# Shaping a minibinder for an ArsR-type protein

The target is a bacterial HTH ArsR-type domain-containing protein, one of a family of helix-turn-helix transcriptional regulators. The site is mostly helical and brings together the first half of the chain and a stretch near its C-terminus.

Target sequence: MPDTFLDALEARADHVAGRLALMGNAKRLMILCHLATGEASVGALQSHVGLGQSALSQHLAKLREAGMVATRREGQTIWYRISDPDVREIMEALYETFCAGAGGKDG

Starting minibinder, 68 residues in three helices: DNPGAKELMAALASGDPELMRLIMSVLAEIMIAVEVFKGDPEERKAAIKAIMEEGKRELAEWLKANNQ

All structures and binding outcomes here are computed predictions, not measurements. Each design makes one or more replacements in the incumbent, the best design so far. Replacements are always in the binder, while residues with three-letter names are the target's unless marked as the binder's.

## The helix 2 face and its neighbours

Does E35L help or harm predicted binding? Binder Glu35, on helix 2, rests against target Val16, close to the like charge of Asp86. The replacement harms it, and the start remains the incumbent. Leucine touches Arg12, and binder Leu27 loses Leu20. Removing a repulsion might seem useful, so the contacts offer no clear explanation.

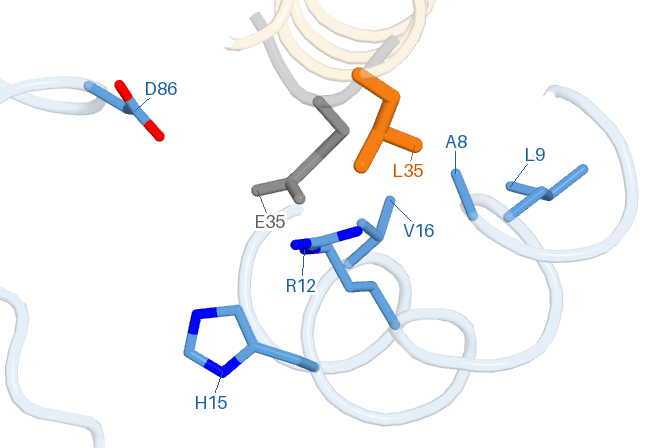
E35L, with the old side chain gray, the new one orange, and target residues including Arg12, Val16 and Asp86 blue. The close-ups each come from a single predicted structure, whose polar contacts are dashed; the description keeps to bonds found in a majority of the models.

What affinity change is expected from L12F with M31I? Binder Leu12, on helix 1, touches Ala26 and Met30; binder Met31, on helix 2, lies against Arg19, Leu20, Met23 and Ile90. A large increase is expected, making this the incumbent. Phenylalanine meets Leu29 and Met30, isoleucine keeps methionine's partners, and binder Leu27 trades Leu20 for Leu29 and Leu94. The stiffer isoleucine may suit this largely nonpolar patch, but neither replacement is tested alone.

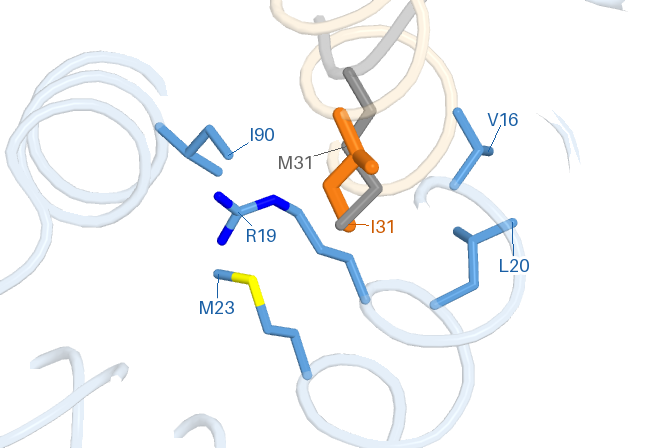
M31I among target Val16, Arg19, Leu20, Met23 and Ile90.

Are I30L, I31M and E35Y expected to increase affinity? On helix 2, binder Ile30 touches Ile90 and Ala93, binder Ile31 occupies the Leu20 patch, and binder Glu35 now hydrogen-bonds to His15 and pairs with Arg19. No; a decrease is expected, and the incumbent stays. Leucine reaches Leu94, methionine adds Val16, and tyrosine keeps the His15 bond without the salt bridge. The whole binder also shifts, obscuring the cause.

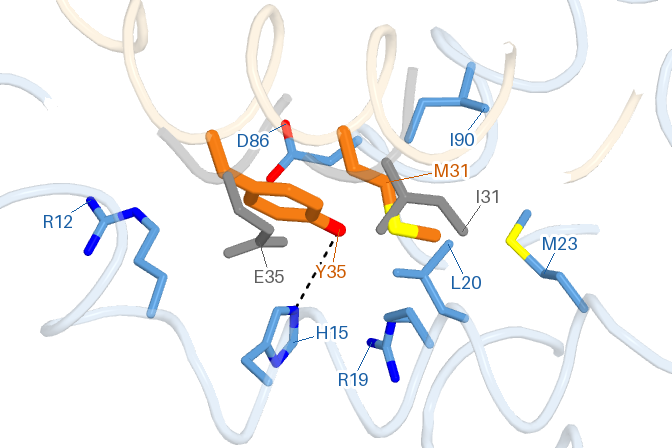
E35Y and I31M beside target His15, Arg19, Leu20 and Asp86.

## Around the target's acidic residues

If only improvements are worth making, does V34R with K38Y and K56E qualify? Binder Val34, on helix 2, touches Asp86 and Ile90; binder Lys38 (loop) and binder Lys56 (helix 3) form salt bridges with Asp86 and Glu96, respectively. It doesn't; predicted binding falls sharply. Arginine pairs with Asp86 and Glu89, and glutamate hydrogen-bonds to Thr97, but tyrosine finds no lasting partner. Both lysine bridges disappear, as does binder Arg44's to Asp86, probably outweighing the gains.

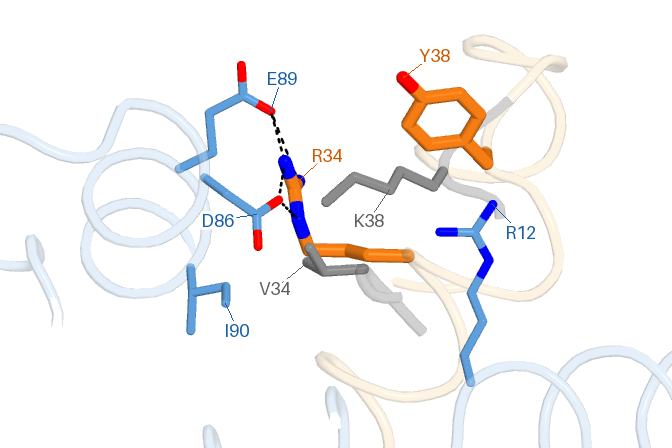
V34R and K38Y near target Arg12, Asp86, Glu89 and Ile90.

Do E7I and M52R give better predicted affinity than the incumbent has? Binder Glu7, on helix 1, touches Ala102, and binder Met52, on helix 3, lies against Ala93 and Glu96. No, it is about equal, and neither is kept. Isoleucine has no stable contact, while arginine touches Glu96 and binder Lys56 loses its salt bridge there. The added positive charge apparently brings no useful pairing.

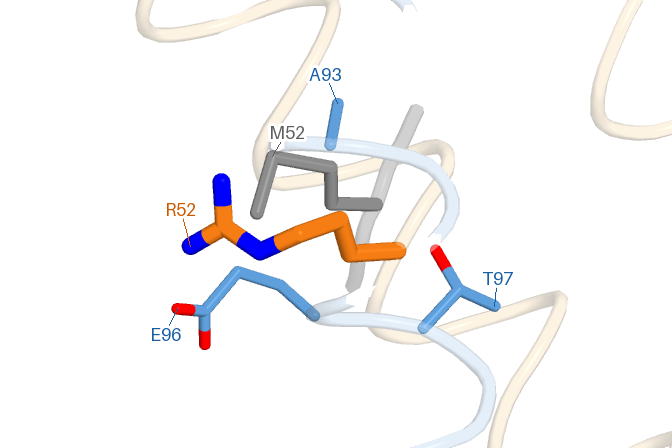
M52R beside target Ala93, Glu96 and Thr97.

Does I48K help or harm modelled binding? Binder Ile48, on helix 3, leans on Glu89. Neither, really, so the incumbent stands. Lysine keeps that contact and adds a salt bridge, whose benefit may be cancelled by the cost of drawing charged groups away from water.

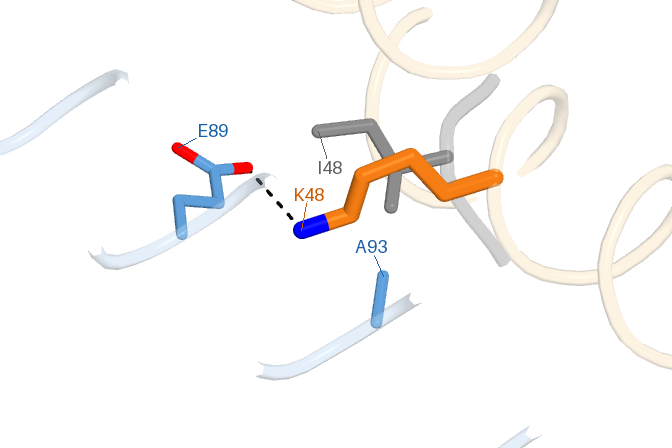
I48K next to target Glu89 and Ala93.

## The Met30 and Phe98 patches

What is the expected affinity change for D1S, F12L and E54K? Binder Phe12 touches Leu29 and Met30, whereas binder Asp1, at the N-terminus, and binder Glu54, on helix 3, have no lasting target contacts. An increase is expected, and all three carry forward. Leucine keeps both partners, and the other two stay unengaged, so contacts do not explain the gain. With phenylalanine dispensable here, M31I looks the likelier source of the earlier improvement.

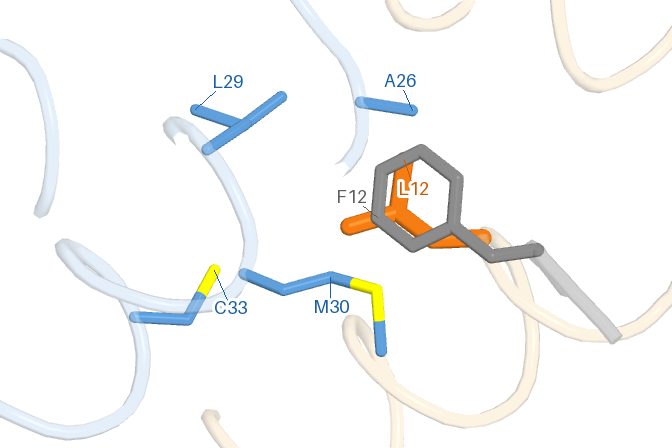
F12L among target Ala26, Leu29, Met30 and Cys33.

Is L59Y expected to increase affinity? Binder Leu59, on helix 3, sits against Phe98 in a target loop. Yes, an increase is expected, and this design becomes the incumbent. Tyrosine keeps Phe98, and binder Ile30 gains Leu94. An aromatic ring plausibly offers the phenylalanine a broader surface than leucine does.

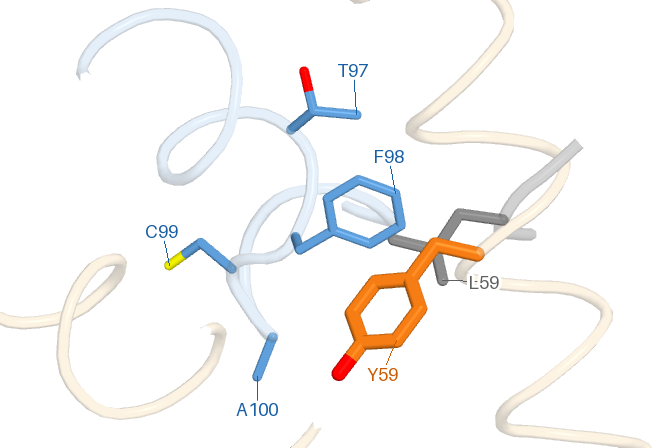
L59Y alongside target Thr97, Phe98, Cys99 and Ala100.

## Both ends of helix 2

On a budget reserved for improvements, does E35L qualify in this incumbent? Binder Glu35 here touches Val16, hydrogen-bonds to His15 and pairs with Arg19, still near Asp86. It doesn't; predicted binding is flat. Leucine lies against all four, so packing and relief of repulsion may offset the lost polar bonds. Since the same replacement harms the starting design, its effect seems to depend on context.

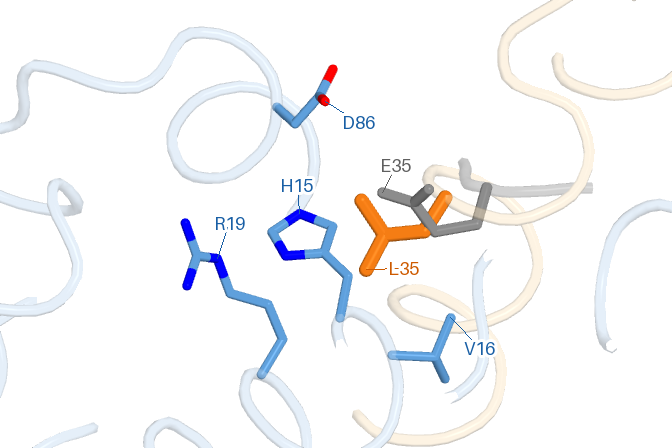
E35L amid target His15, Val16, Arg19 and Asp86.

Does M20Q improve on the incumbent's computed affinity? Binder Met20, early in helix 2, only grazes Ala26. No, it is about equal, and methionine stays. Glutamine is similarly peripheral, and although binder Ile23 gains Leu94, this position probably contributes little.

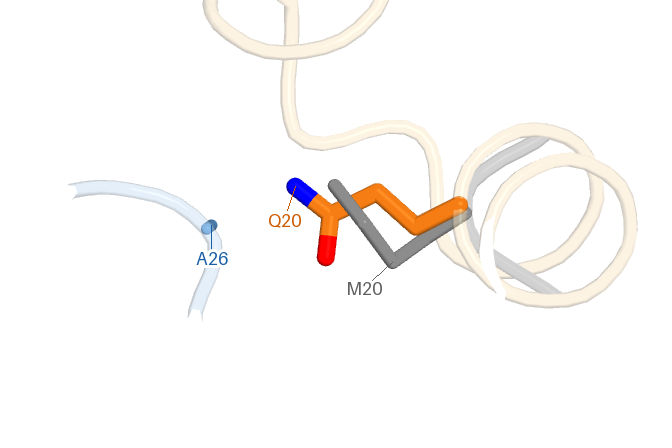
M20Q near target Ala26.

## The hydrophobic centre and its rim

Does L8A with I23Y help or harm predicted binding? Binder Leu8, on helix 1, nestles among Cys33, Leu94, Tyr95 and Phe98; binder Ile23, on helix 2, also meets Phe98. The pair harms it greatly and is dropped. Alanine merely brushes Cys99, and neighbouring helix 1 contacts vanish, while tyrosine retains Phe98. An emptied hydrophobic pocket is a likely cause, though tyrosine may share the blame.

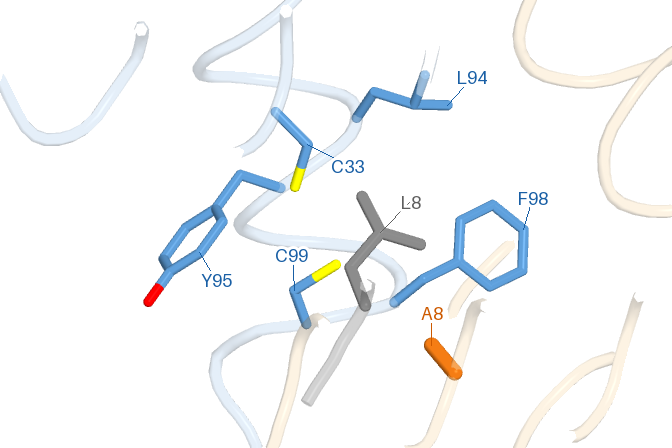
L8A with target Cys33, Leu94, Tyr95, Phe98 and Cys99.

What affinity change is expected from M52E? Binder Met52 rests on Ala93 and Glu96. None to speak of, and the incumbent holds. Glutamate keeps both contacts despite the like charge of Glu96. With arginine also tolerated earlier, this position appears fairly indifferent to charge.

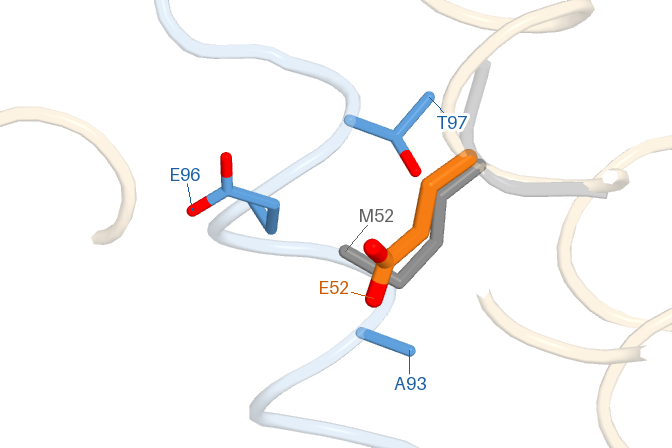
M52E beside target Ala93, Glu96 and Thr97.

Is I32V expected to increase affinity? Binder Ile32, on helix 2, scarcely reaches Val16. No; no change is expected, and isoleucine stays. Valine makes the same faint contact, suggesting that the missing carbon does little at the interface.

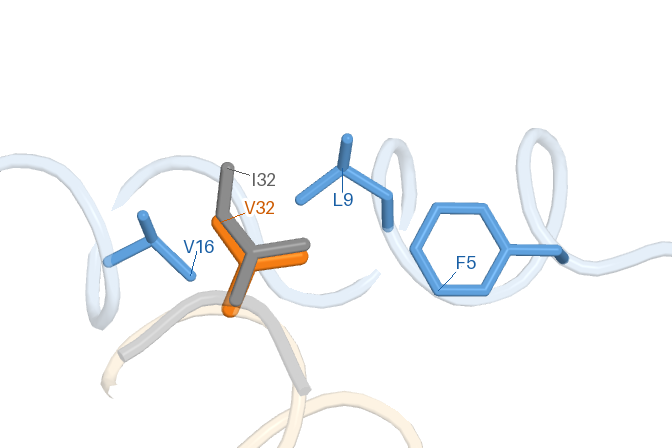
I32V near target Phe5, Leu9 and Val16.

Does I23L with V34P and Y59F earn a place among the improvements? Binder Ile23 and binder Tyr59 both touch Phe98, and binder Val34 meets Asp86 and Ile90. It doesn't; modelled binding drops steeply. Leucine and phenylalanine retain Phe98, but proline loses valine's partners, and binder Leu8 loses Leu94 and Tyr95. Proline lacks a backbone amide hydrogen and may distort helix 2, although its effect is not isolated.

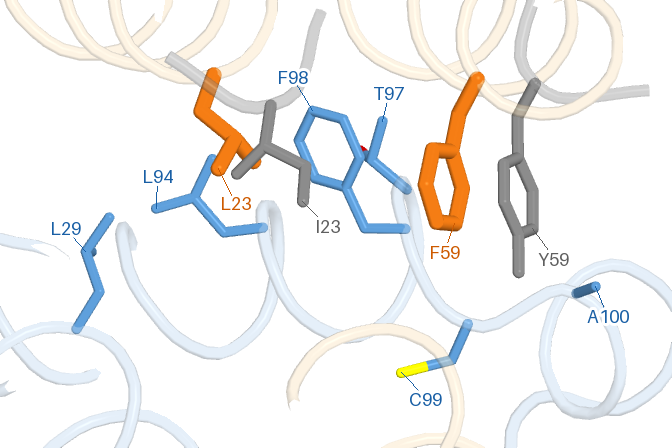
Y59F and I23L with target Leu29, Leu94 and Phe98.

Do L12M and G55L give better predicted affinity than the incumbent has? Binder Leu12 touches Leu29 and Met30, while binder Gly55, on helix 3, just skims Thr97. No, it is far poorer, and neither is kept. Methionine adds Ala26 and the new leucine still hardly reaches Thr97, but binder Leu22 loses Phe98 and binder Glu7 loses its hydrogen bond to Ala100. Bulk in place of glycine may disturb helix packing; methionine could also contribute.

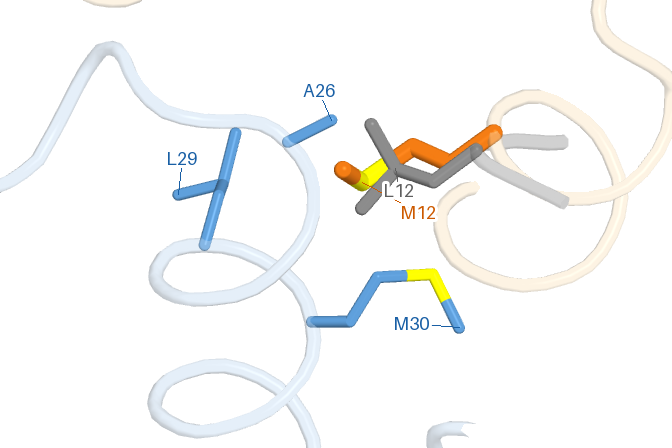
L12M against target Ala26, Leu29 and Met30.

## Along helix 1

Do A5D, L8D and I31L help or harm computed binding? Binder Ala5 touches Tyr95, binder Leu8 fills the adjoining pocket, and binder Ile31 spans Val16, Arg19, Leu20, Met23 and Ile90. They harm it, and the incumbent stays. The aspartate at position 5 makes only glancing contacts, the one at 8 disengages, and the new leucine misses Met23. Charge probably suits the nonpolar pocket poorly, but the three effects cannot be separated.

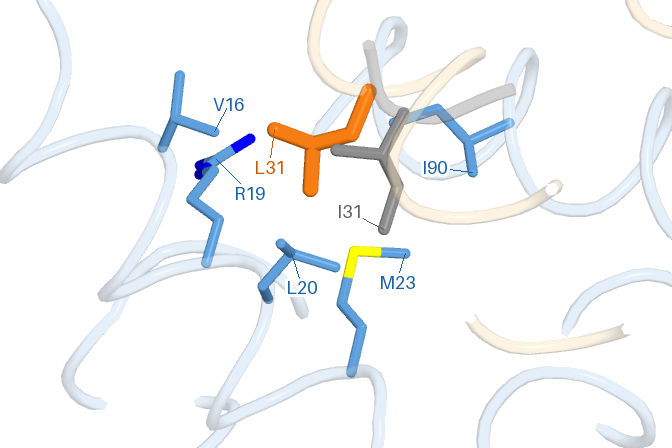
I31L among target Val16, Arg19, Leu20, Met23 and Ile90.

What is the expected affinity change for S1I? Binder Ser1, just before helix 1, makes a backbone hydrogen bond with Tyr95. Essentially none, so serine remains. Isoleucine rests on Thr37 instead, and a flexible terminus can perhaps exchange such contacts at little cost.

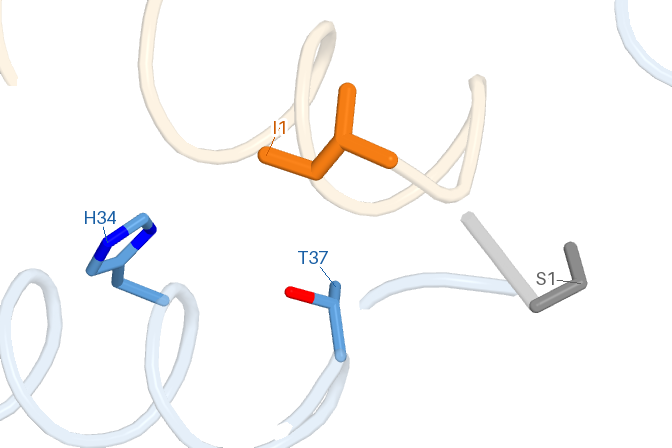
S1I near target His34 and Thr37, with the old binder laid onto the new pose.

Are E7W and L12V expected to increase affinity? Binder Glu7 touches Cys99 and hydrogen-bonds to the Ala100 backbone, while binder Leu12 meets Leu29 and Met30. No; a decrease is expected, and both are dropped. Tryptophan lies on Phe98 and Cys99 without that bond, valine reaches only Ala26, and binder Leu8 loses Tyr95 and Phe98. Together they may unseat helix 1.

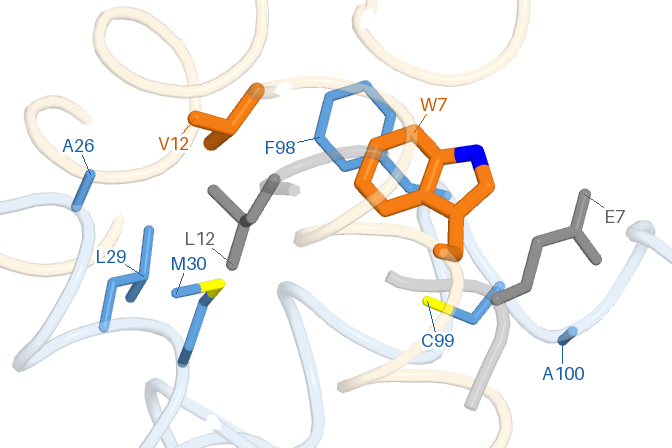
E7W and L12V with target Ala26, Leu29, Met30, Phe98 and Cys99.

If only gains count, does N2H with E7R and I23F qualify? Binder Asn2, on helix 1, grazes Thr37, binder Glu7 holds Cys99 and Ala100, and binder Ile23 touches Phe98. It doesn't; predicted binding goes down. Histidine meets Tyr95 and phenylalanine adds Leu29 and Leu94, but arginine only brushes Ala102, and binder Leu8 loses Cys33 and Leu94. The new packing may come at the expense of better existing contacts.

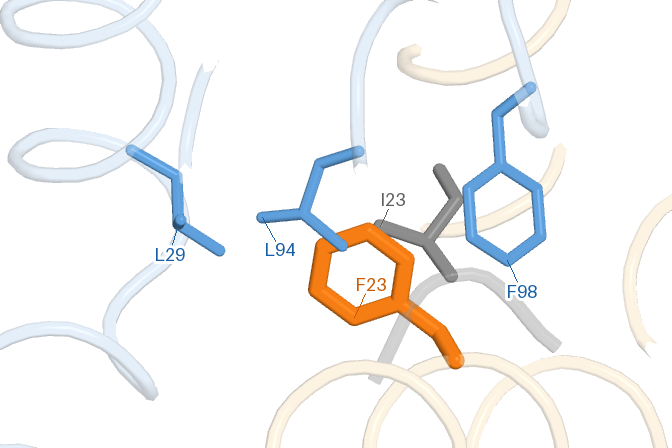
I23F among target Leu29, Leu94 and Phe98.

## The whole interface

The best design carries D1S, M31I, E54K and L59Y. It is predicted to bind far better than the start, and its interface is modelled with confidence.

Final sequence: SNPGAKELMAALASGDPELMRLIMSVLAEIIIAVEVFKGDPEERKAAIKAIMEKGKREYAEWLKANNQ

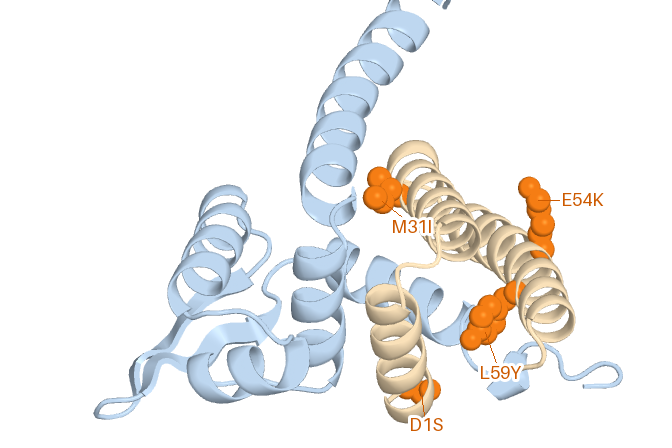
The final complex, with the target pale blue, the binder pale orange and the side chains that differ from the start as orange spheres.

The predictions favour a hydrophobic centre with well-fitted side chains. On the binder, that means isoleucine at 31 against target Leu20, Met23 and Ile90, leucine at 8 among Cys33, Leu94, Tyr95 and Phe98, and leucine at 12 against Leu29 and Met30, supported by aliphatic residues at 23, 27, 30 and 34. Tyrosine at 59, beside Phe98, is the one gain traced to a single replacement.

At the rim, they favour keeping positive side chains at binder positions 38, 44 and 56, facing target Asp86, Glu89 and Glu96, and glutamate at 7 for the Ala100 backbone. No design improves on glutamate at 35, while positions 1, 20, 32, 48 and 52 tolerate the alternatives tried.

The warnings come from combined replacements and are therefore less certain. The predictions disfavour designs with a small or charged residue at binder position 8, proline at 34 or bulk at 55, and those that give up the lysine salt bridges at 38 and 56 together.